Side-chain replacements in a minibinder against a blue copper domain protein

The target, from a blue (type 1) copper domain-containing protein of unclassified Gemmatimonadota, has the sequence: MPLHLKRFAPWFHGAGRTSVPPAAVAGVAADVRMAIYKFGTDSVTIAAGQAVRWINDDPVEHTVTFDGTEGGSPVLPHNGTFIHRFDKPGRYTYHCTPHPFMKGVVIVK

The starting design, a helical minibinder of 85 residues, has the sequence: DDELRASMVDIFDQQLREARRRGEITDAERRRHRERFRRRILAAPDEGLARIVREFAEEYGLPPDAAEFLERVAERVVEERAAQQ

Predicted complex (target, then binder):
């Protein structure tokens, strides 16, 4: 027995898929895509002075929120990006604030 | 695991909130539909989630993109269990 009588509005057109590599950005050593509630490379290693770029492929909002006191990204909508440079060697863990089970780490050598 | 299932419910409720905003359903109806979906998702084995998503997508007329995303989340629940074993 159906419990509603009307179709819902369409989802986002073109949402959730990117087949085009993002444009290269000087100093960015790695791209991490957020897809299906996961950081696509949950561990990435870069050299000090290099940056990581996060790209949100999901039709829901995500953040890159560092577990330390470094802060993080604003809320990232679909196709939103965030770039962060790491100047000191170390292990930088992070999560998505609204989805804290989404976890990752940047290892800086 | 339980977080991914909760996320599936939130995705479905997003569609219900849009219908509520347009006046197509009342808030009481939204809560009933959301709770019906939630109960099915929380009670089912991991392998049954994709079928539930397809049943609700057909019954409620979910947009194909929303239905596809829900199915991919359901598939990830299965993949996460396999990775932990």
């Amino acid at each position: 027995m159906p419990l509603h009588l009307k179709r819902f509005a369409p989802w986002f057109h073109g949402a959730g898929r990117t087949s085009v590599p993002p444009a290269a950005v000087a100093g960015v050593a790695a791209d991490v895509r957020m897809a299906i509630y996961k950081f696509g490379t949950d561990s990435v290693t870069i050299a000090a002075g290099q940056a990581v770029r996060w790209i949100n492929d999901d039709p829901v909002e995500h953040t890159v929120t560092f577990d330390g006191t470094e802060g993080g990204s604003p809320v990232l909508p679909h196709n939103g990006t965030f770039i962060h440079r790491f100047d000191k060697p170390g292990r930088y863990t992070y999560h998505c604030t609204p989805h804290p089970f989404m976890k990752g780490v940047v290892i800086v050598k | 695991d339980d977080e991914l299932r909760a996320s599936m419910v939130d995705i479905f409720d997003q569609q219900l909130r849009e219908a509520r905003r347009r006046g197509e359903i009342t808030d009481a109806e939204r809560r009933r539909h959301r709770e019906r979906f939630r109960r099915r998702i929380l009670a089912a084995p991991d392998e049954g989630l994709a079928r539930i998503v397809r049943e609700f997508a057909e019954e409620y007329g979910l947009p194909p993109d929303a239905a596809e995303f829900l199915e991919r989340v359901a598939e990830r629940v299965v993949e996460e269990r396999a990775a932990q074993q």

The site is built from target loops bearing Ile36, Tyr37, Lys38, Asp58, Pro59 and Phe101, and the binder meets it with helices 1 and 4. The starting design also touches the target's N-terminal stretch, including Phe8 and Trp11. All structures and outcomes here are model predictions, and none is an experimental result. Each step alters the running best, initially the starting design, and is compared with it.

Step 1, F69S, is predicted to be severely damaging. The binder's Phe69, on helix 4, lies against target Ile36, Tyr37, Asp58 and Pro59, spanning two loops. Serine is probably too small and polar to fill that space, and the variant has no reliable placement on the target.

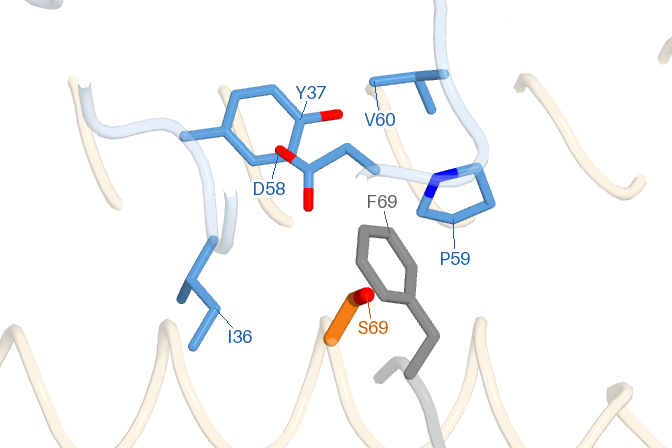
F69S among target Ile36, Tyr37, Asp58 and Pro59, with the old side chain gray, the new one orange and target residues blue. These views use one predicted model apiece and draw its polar contacts as dashes; only those that persist from model to model count as bonds in the text.

Step 2 combines L16M, V73F and R76E, giving a far poorer predicted binder with no dependable pose. Originally, binder Leu16 touches target Phe8, binder Val73 touches target Tyr37, and binder Arg76 hydrogen-bonds to the target backbone at Ile36 and Tyr37. Glutamate cannot donate those bonds and phenylalanine may crowd the tyrosine, but the effects cannot be separated.

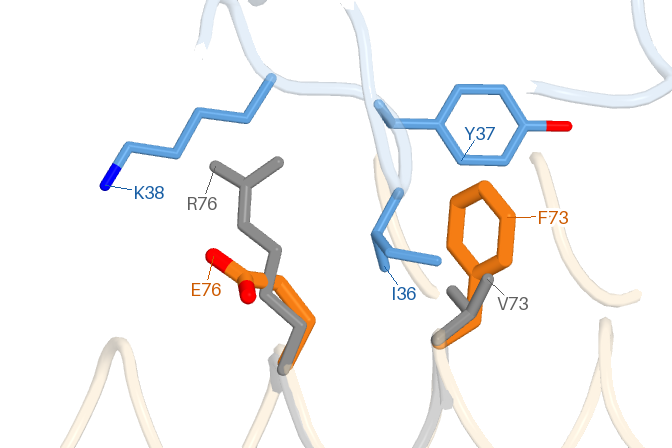
R76E and V73F, overlaid on the earlier pose beside target Ile36, Tyr37 and Lys38.

In step 3, R76D alone is predicted to be highly damaging. Besides bonding to the backbone, the binder's arginine rests along target Ile36 and Lys38. Backbone carbonyls suit a long, positive hydrogen-bond donor, whereas aspartate is a short, negative acceptor, which plausibly explains why the docking becomes uncertain.

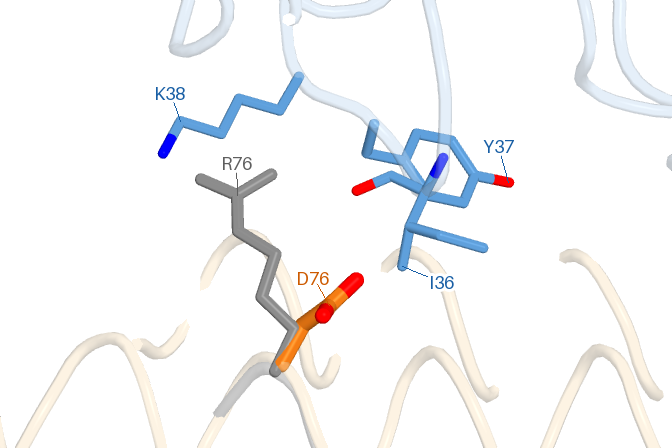
R76D, overlaid on the earlier pose beside target Ile36, Tyr37 and Lys38.

Step 4 makes R22K, R72P and V73S, and the result is a much poorer predicted binder that cannot be placed with confidence. The original side chains contact target Ala9, Ile36 and Tyr37, respectively. Proline may distort helix 4, and serine gives up nonpolar surface next to the tyrosine; either could contribute.

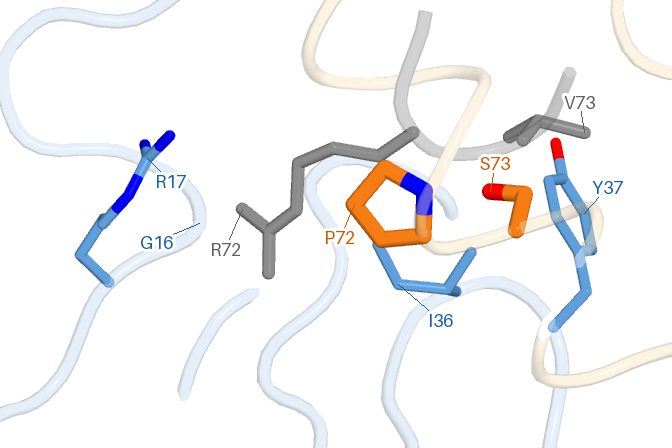
V73S and R72P, overlaid on the earlier pose near target Arg17, Ile36 and Tyr37.

The replacements of step 5, Q14F, E59F and V73D, are together predicted to be very damaging. The binder residues they remove touch target Trp11, Pro2 and Tyr37, in that order, and no trustworthy pose remains. Burying aspartate against an aromatic ring is a likely cost, although the new phenylalanines may share the blame.

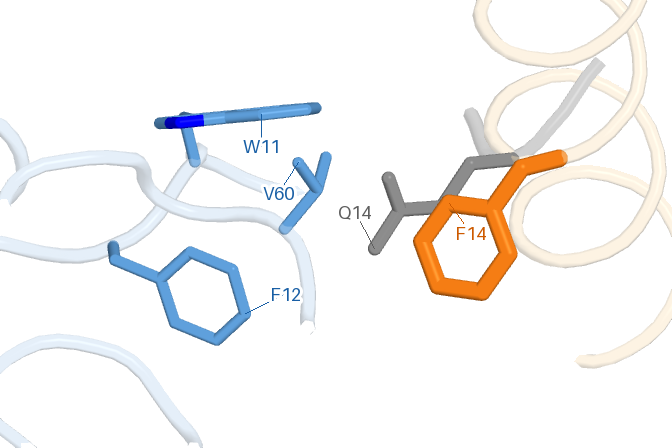
Q14F, overlaid on the earlier pose near target Trp11, Phe12 and Val60.

Step 6, with S7K, F69L and R76D, yields a far poorer predicted binder of uncertain placement. All three original residues contact target Tyr37. Since R76D causes a large loss by itself, this step says little about the lysine or the leucine.

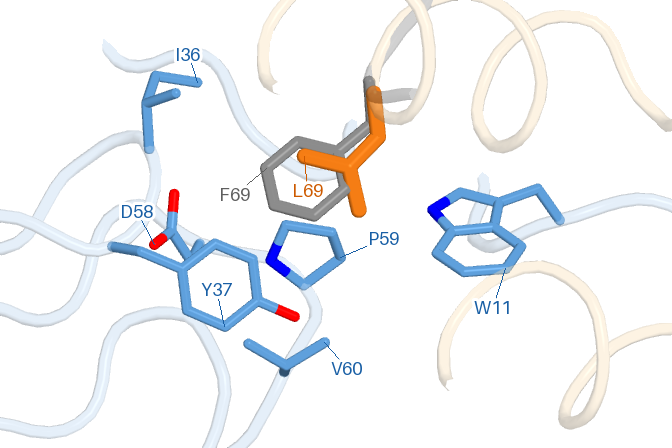
F69L, overlaid on the earlier pose among target Ile36, Tyr37, Asp58 and Pro59.

Step 7 brings together D65K, F69I and R72Q and is predicted to be strongly damaging. Binder Asp65 and Arg72, which flank Phe69 along helix 4, originally touch target Trp11 and Ile36; the new contacts cannot be assigned reliably. Isoleucine is hydrophobic, but its branched shape may be a poor substitute for a flat ring. The two changes of charge could matter as well.

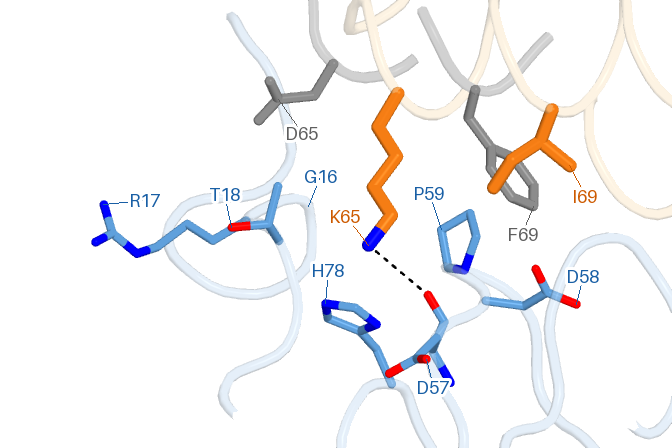
F69I and D65K near target Arg17, Asp57, Asp58 and Pro59.

With F69M alone, step 8 produces a much poorer predicted binder. Methionine is flexible and nonpolar, yet no convincing pose survives. Taken with the serine result, this suggests that the space between target Tyr37 and Pro59 needs the breadth and rigidity of a ring as well as hydrophobicity.

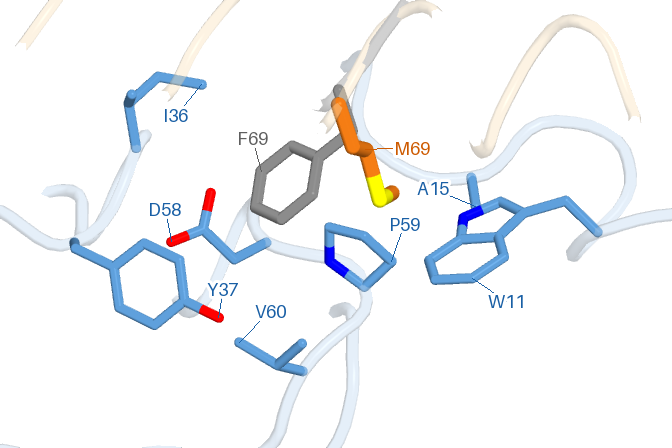
F69M, overlaid on the earlier pose among target Ile36, Tyr37, Asp58 and Pro59.

In step 9, L16E is predicted to be tolerated, with no clear gain. This helix 1 position trades packing against target Phe8 for a salt bridge with target Arg7. The pose shifts, bringing the binder's Tyr60 and Pro63 into contact with that arginine, but also bringing the like charge of binder Arg22 close to it. Other contacts with target Leu3, Phe8 and Ala9 disappear, so gains and losses may cancel. The replacement is not kept.

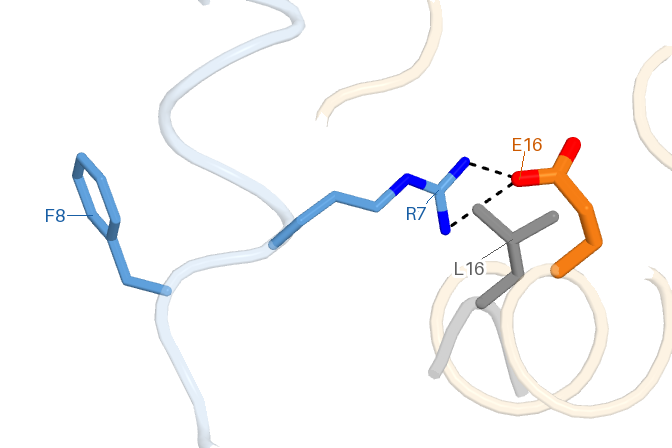
L16E beside target Arg7 and Phe8.

Step 10, E3D, gives an equivalent predicted binder and is not carried forward. Both acids touch target Phe101 from the start of helix 1, so the extra length of glutamate appears unnecessary.

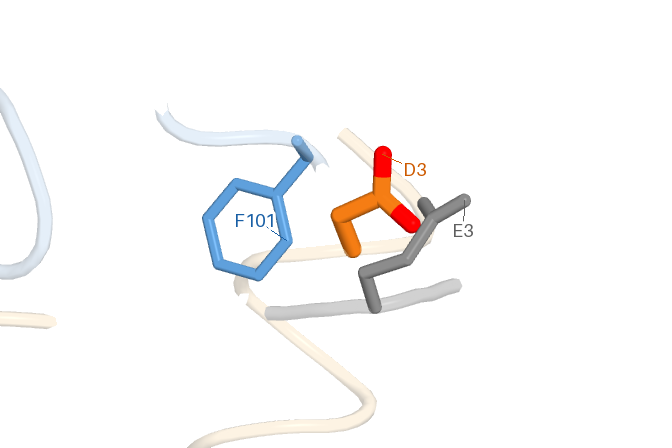
E3D beside target Phe101.

Step 11 joins Q15E, R22L and L62D, a combination predicted to be severely damaging. The original residues meet target Trp11, Ala9 and Phe8, respectively, and the variant finds no well-defined position. Placing carboxylates beside aromatic side chains may strip them of water without offering a partner charge, though no single cause is isolated.

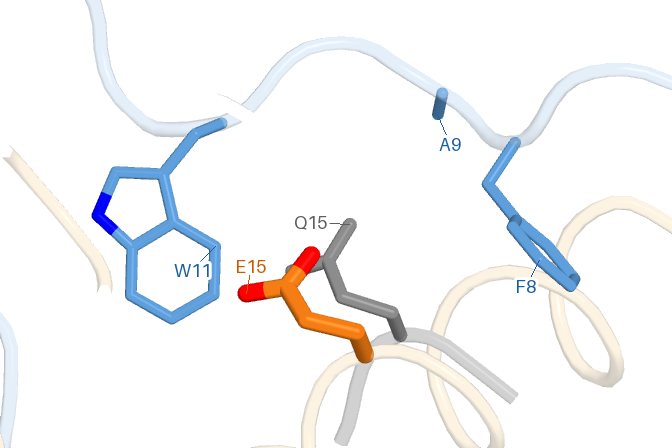
Q15E, overlaid on the earlier pose near target Phe8, Ala9 and Trp11.

Step 12 pairs Q15E with E24I and gives a poorer predicted binder. Binder Gln15 rests against target Trp11, whereas the glutamate only grazes it, and binder loop position 24 makes marginal contact either way. Binder Leu4 also loses target Tyr37, and contacts with target Phe8 and Ala9 lapse. This general loosening may account for the decline.

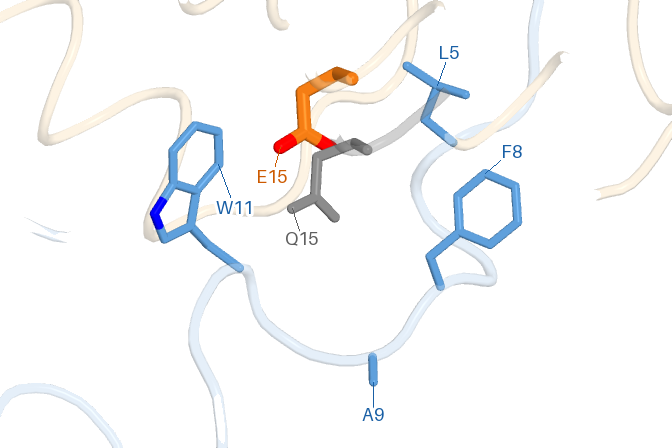
Q15E near target Leu5, Phe8, Ala9 and Trp11.

In step 13, R22M, E24L and E68P are predicted to be damaging, and the pose is left in doubt. Binder Arg22 originally touches target Ala9, while binder Glu68 forms a salt bridge with target Arg17. Proline removes that charge and lacks the backbone NH that helices use for hydrogen bonding, making it a reasonable but unproven suspect.

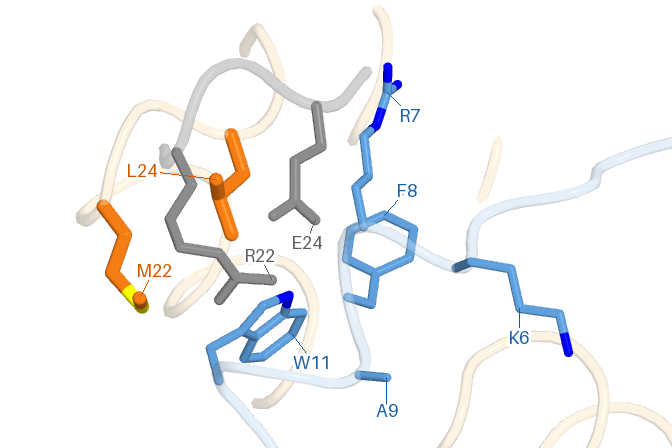
R22M and E24L near target Arg7, Phe8 and Ala9.

Step 14, I11Q with L16F, is predicted to be tolerated, leaving the design about level. Binder Ile11 packs against target Trp11 and Tyr37, while glutamine merely brushes target Tyr37 and Val60. The new phenylalanine meets target Leu3 and Leu5 in place of Phe8. Binder Val73 gains target Ile36, perhaps offsetting losses along the target's N-terminal stretch. The starting design remains the running best.

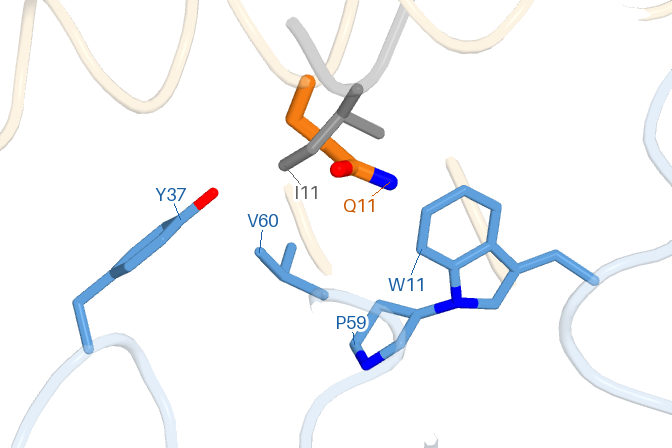
I11Q near target Trp11, Tyr37, Pro59 and Val60.

Step 15, I11A, is predicted to be advantageous and becomes the running best. Alanine gives up the isoleucine's packing and scarcely reaches the target, but other binder residues gain: Ser7 makes a backbone hydrogen bond to target Tyr37, Phe69 reaches target Val60, and Val73 reaches target Ile36. Contacts with target Phe8 and Ala9 are lost. A small side chain probably lets both helices settle more closely on the loops, showing how removing a contact can improve an interface.

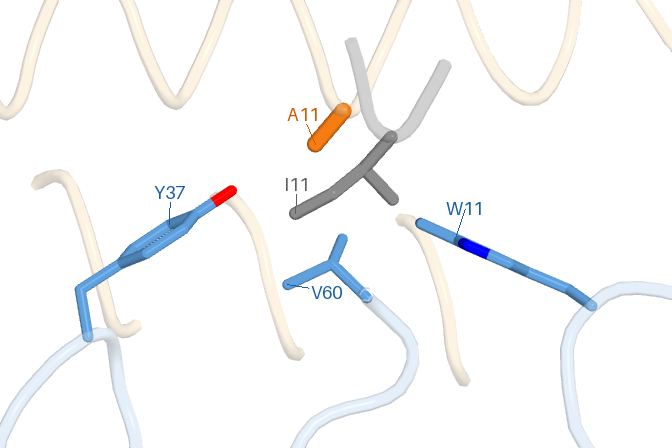
I11A near target Trp11, Tyr37 and Val60.

Step 16 adds H33Y, G61T and R76I to the I11A design, making a far poorer predicted binder with no secure pose. Binder His33 and Gly61 have little or no contact with the target, whereas binder Arg76 bonds to its backbone. An isoleucine side chain cannot do so, which fits the earlier results at this position, although replacing a loop glycine may also strain the binder.

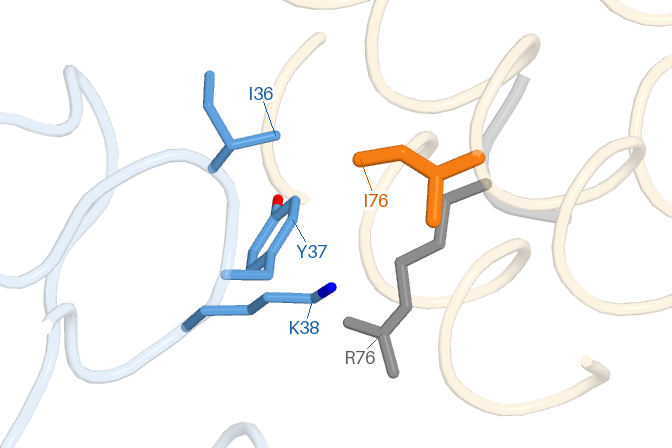
R76I beside target Ile36, Tyr37 and Lys38.

In step 17, Q14R and I25K give a better predicted binder, and both are kept. In the I11A design, binder Gln14 hydrogen-bonds to the backbone of target Pro59; arginine instead lies against target Val60. The pose shifts, and binder Gln15 leaves target Trp11. A positive charge may suit the nearby target Glu61. Binder Lys25 makes no lasting contact, but exchanging a loop isoleucine for a polar residue could help too, so the credit stays with the pair.

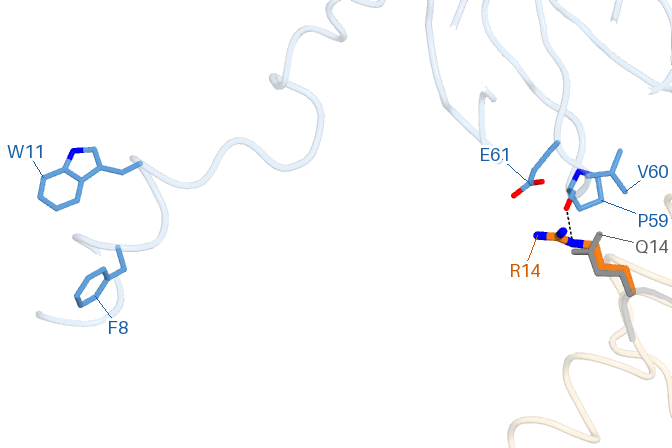
Q14R near target Pro59, Val60 and Glu61.

Step 18 introduces L4Y and S7T, which are predicted to be highly damaging. Binder Leu4 packs against target Tyr37 and Phe101, and binder Ser7 sits against the same tyrosine. Both replacements add bulk where the fit seems already close, which may be why the variant cannot be docked reliably. Neither is retained.

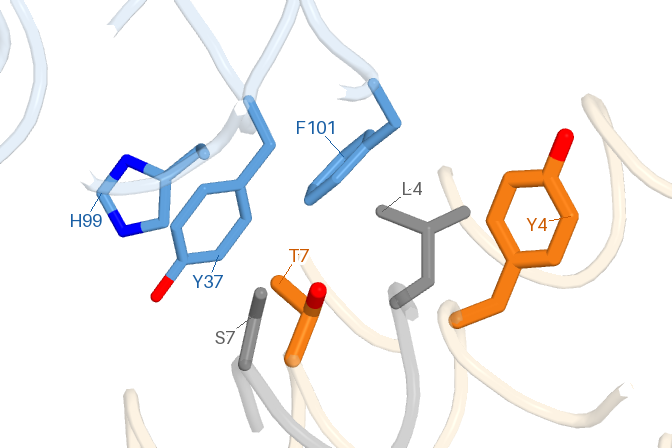
S7T and L4Y, overlaid on the earlier pose near target Tyr37, His99 and Phe101.

Step 19 combines S7A, D65E and E80D and is predicted to be advantageous, so all three are kept. Binder Ala7 preserves both the packing and the backbone hydrogen bond with target Tyr37, neither of which needs the serine hydroxyl. Binder positions 65 and 80 have no persistent target contact before or after. Alanine's preference for helices might help, but the contacts do not explain the gain.

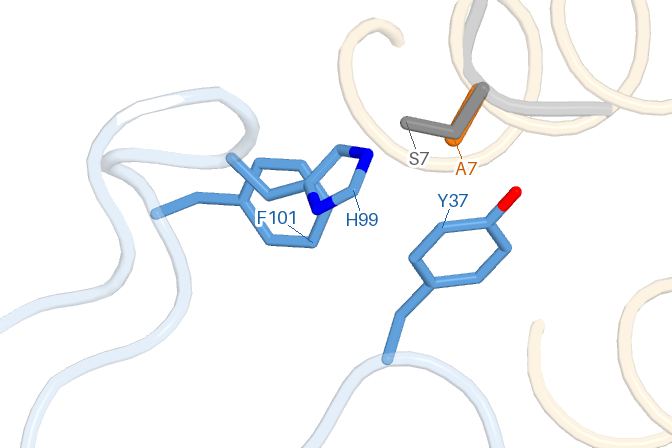
S7A near target Tyr37, His99 and Phe101.

The best design overall carries S7A, I11A, Q14R, I25K, D65E and E80D. It is a far better predicted binder than the starting design, and its confidently modelled interface includes a salt bridge between binder Arg14 and target Glu61.

Its sequence is: DDELRAAMVDAFDRQLREARRRGEKTDAERRRHRERFRRRILAAPDEGLARIVREFAEEYGLPPEAAEFLERVAERVVEDRAAQQ

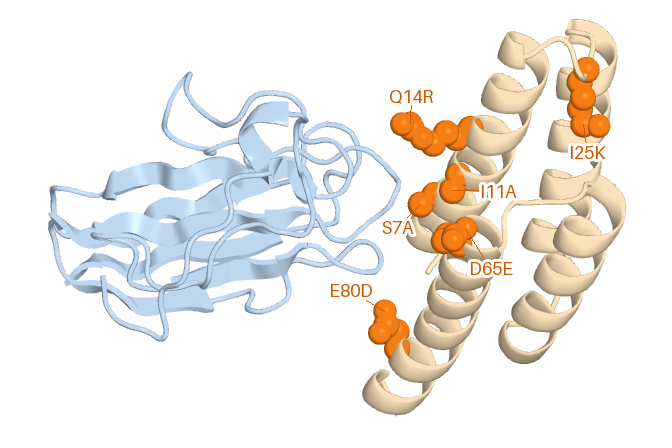
The whole final complex, with the target pale blue, the binder pale orange and side chains that differ from the start as orange spheres.

The predictions favor a binder that gathers around target Tyr37 and its neighbouring loops, with no firm contact needed along the target's N-terminal stretch. On binder helix 4, they favor an aromatic Phe69 to span target Ile36, Tyr37 and Asp58 to Val60, and a long hydrogen-bond donor, Arg76, to hold the target backbone. Single replacements support both preferences. Between them, binder Arg72 and the compact, nonpolar Val73 add packing, although these are changed only in combinations.

On binder helix 1, the predictions favor Leu4 against target Tyr37 and Phe101, either acid at position 3, and small side chains at positions 7 and 11, with an arginine at 14 reaching target Glu61. Among the gains, only that of Ala11 is isolated. They disfavor removing the ring at binder position 69 or the donor at 76 and, less certainly, prolines in helix 4, polar or bulky residues at 73, and added bulk at 4 and 7.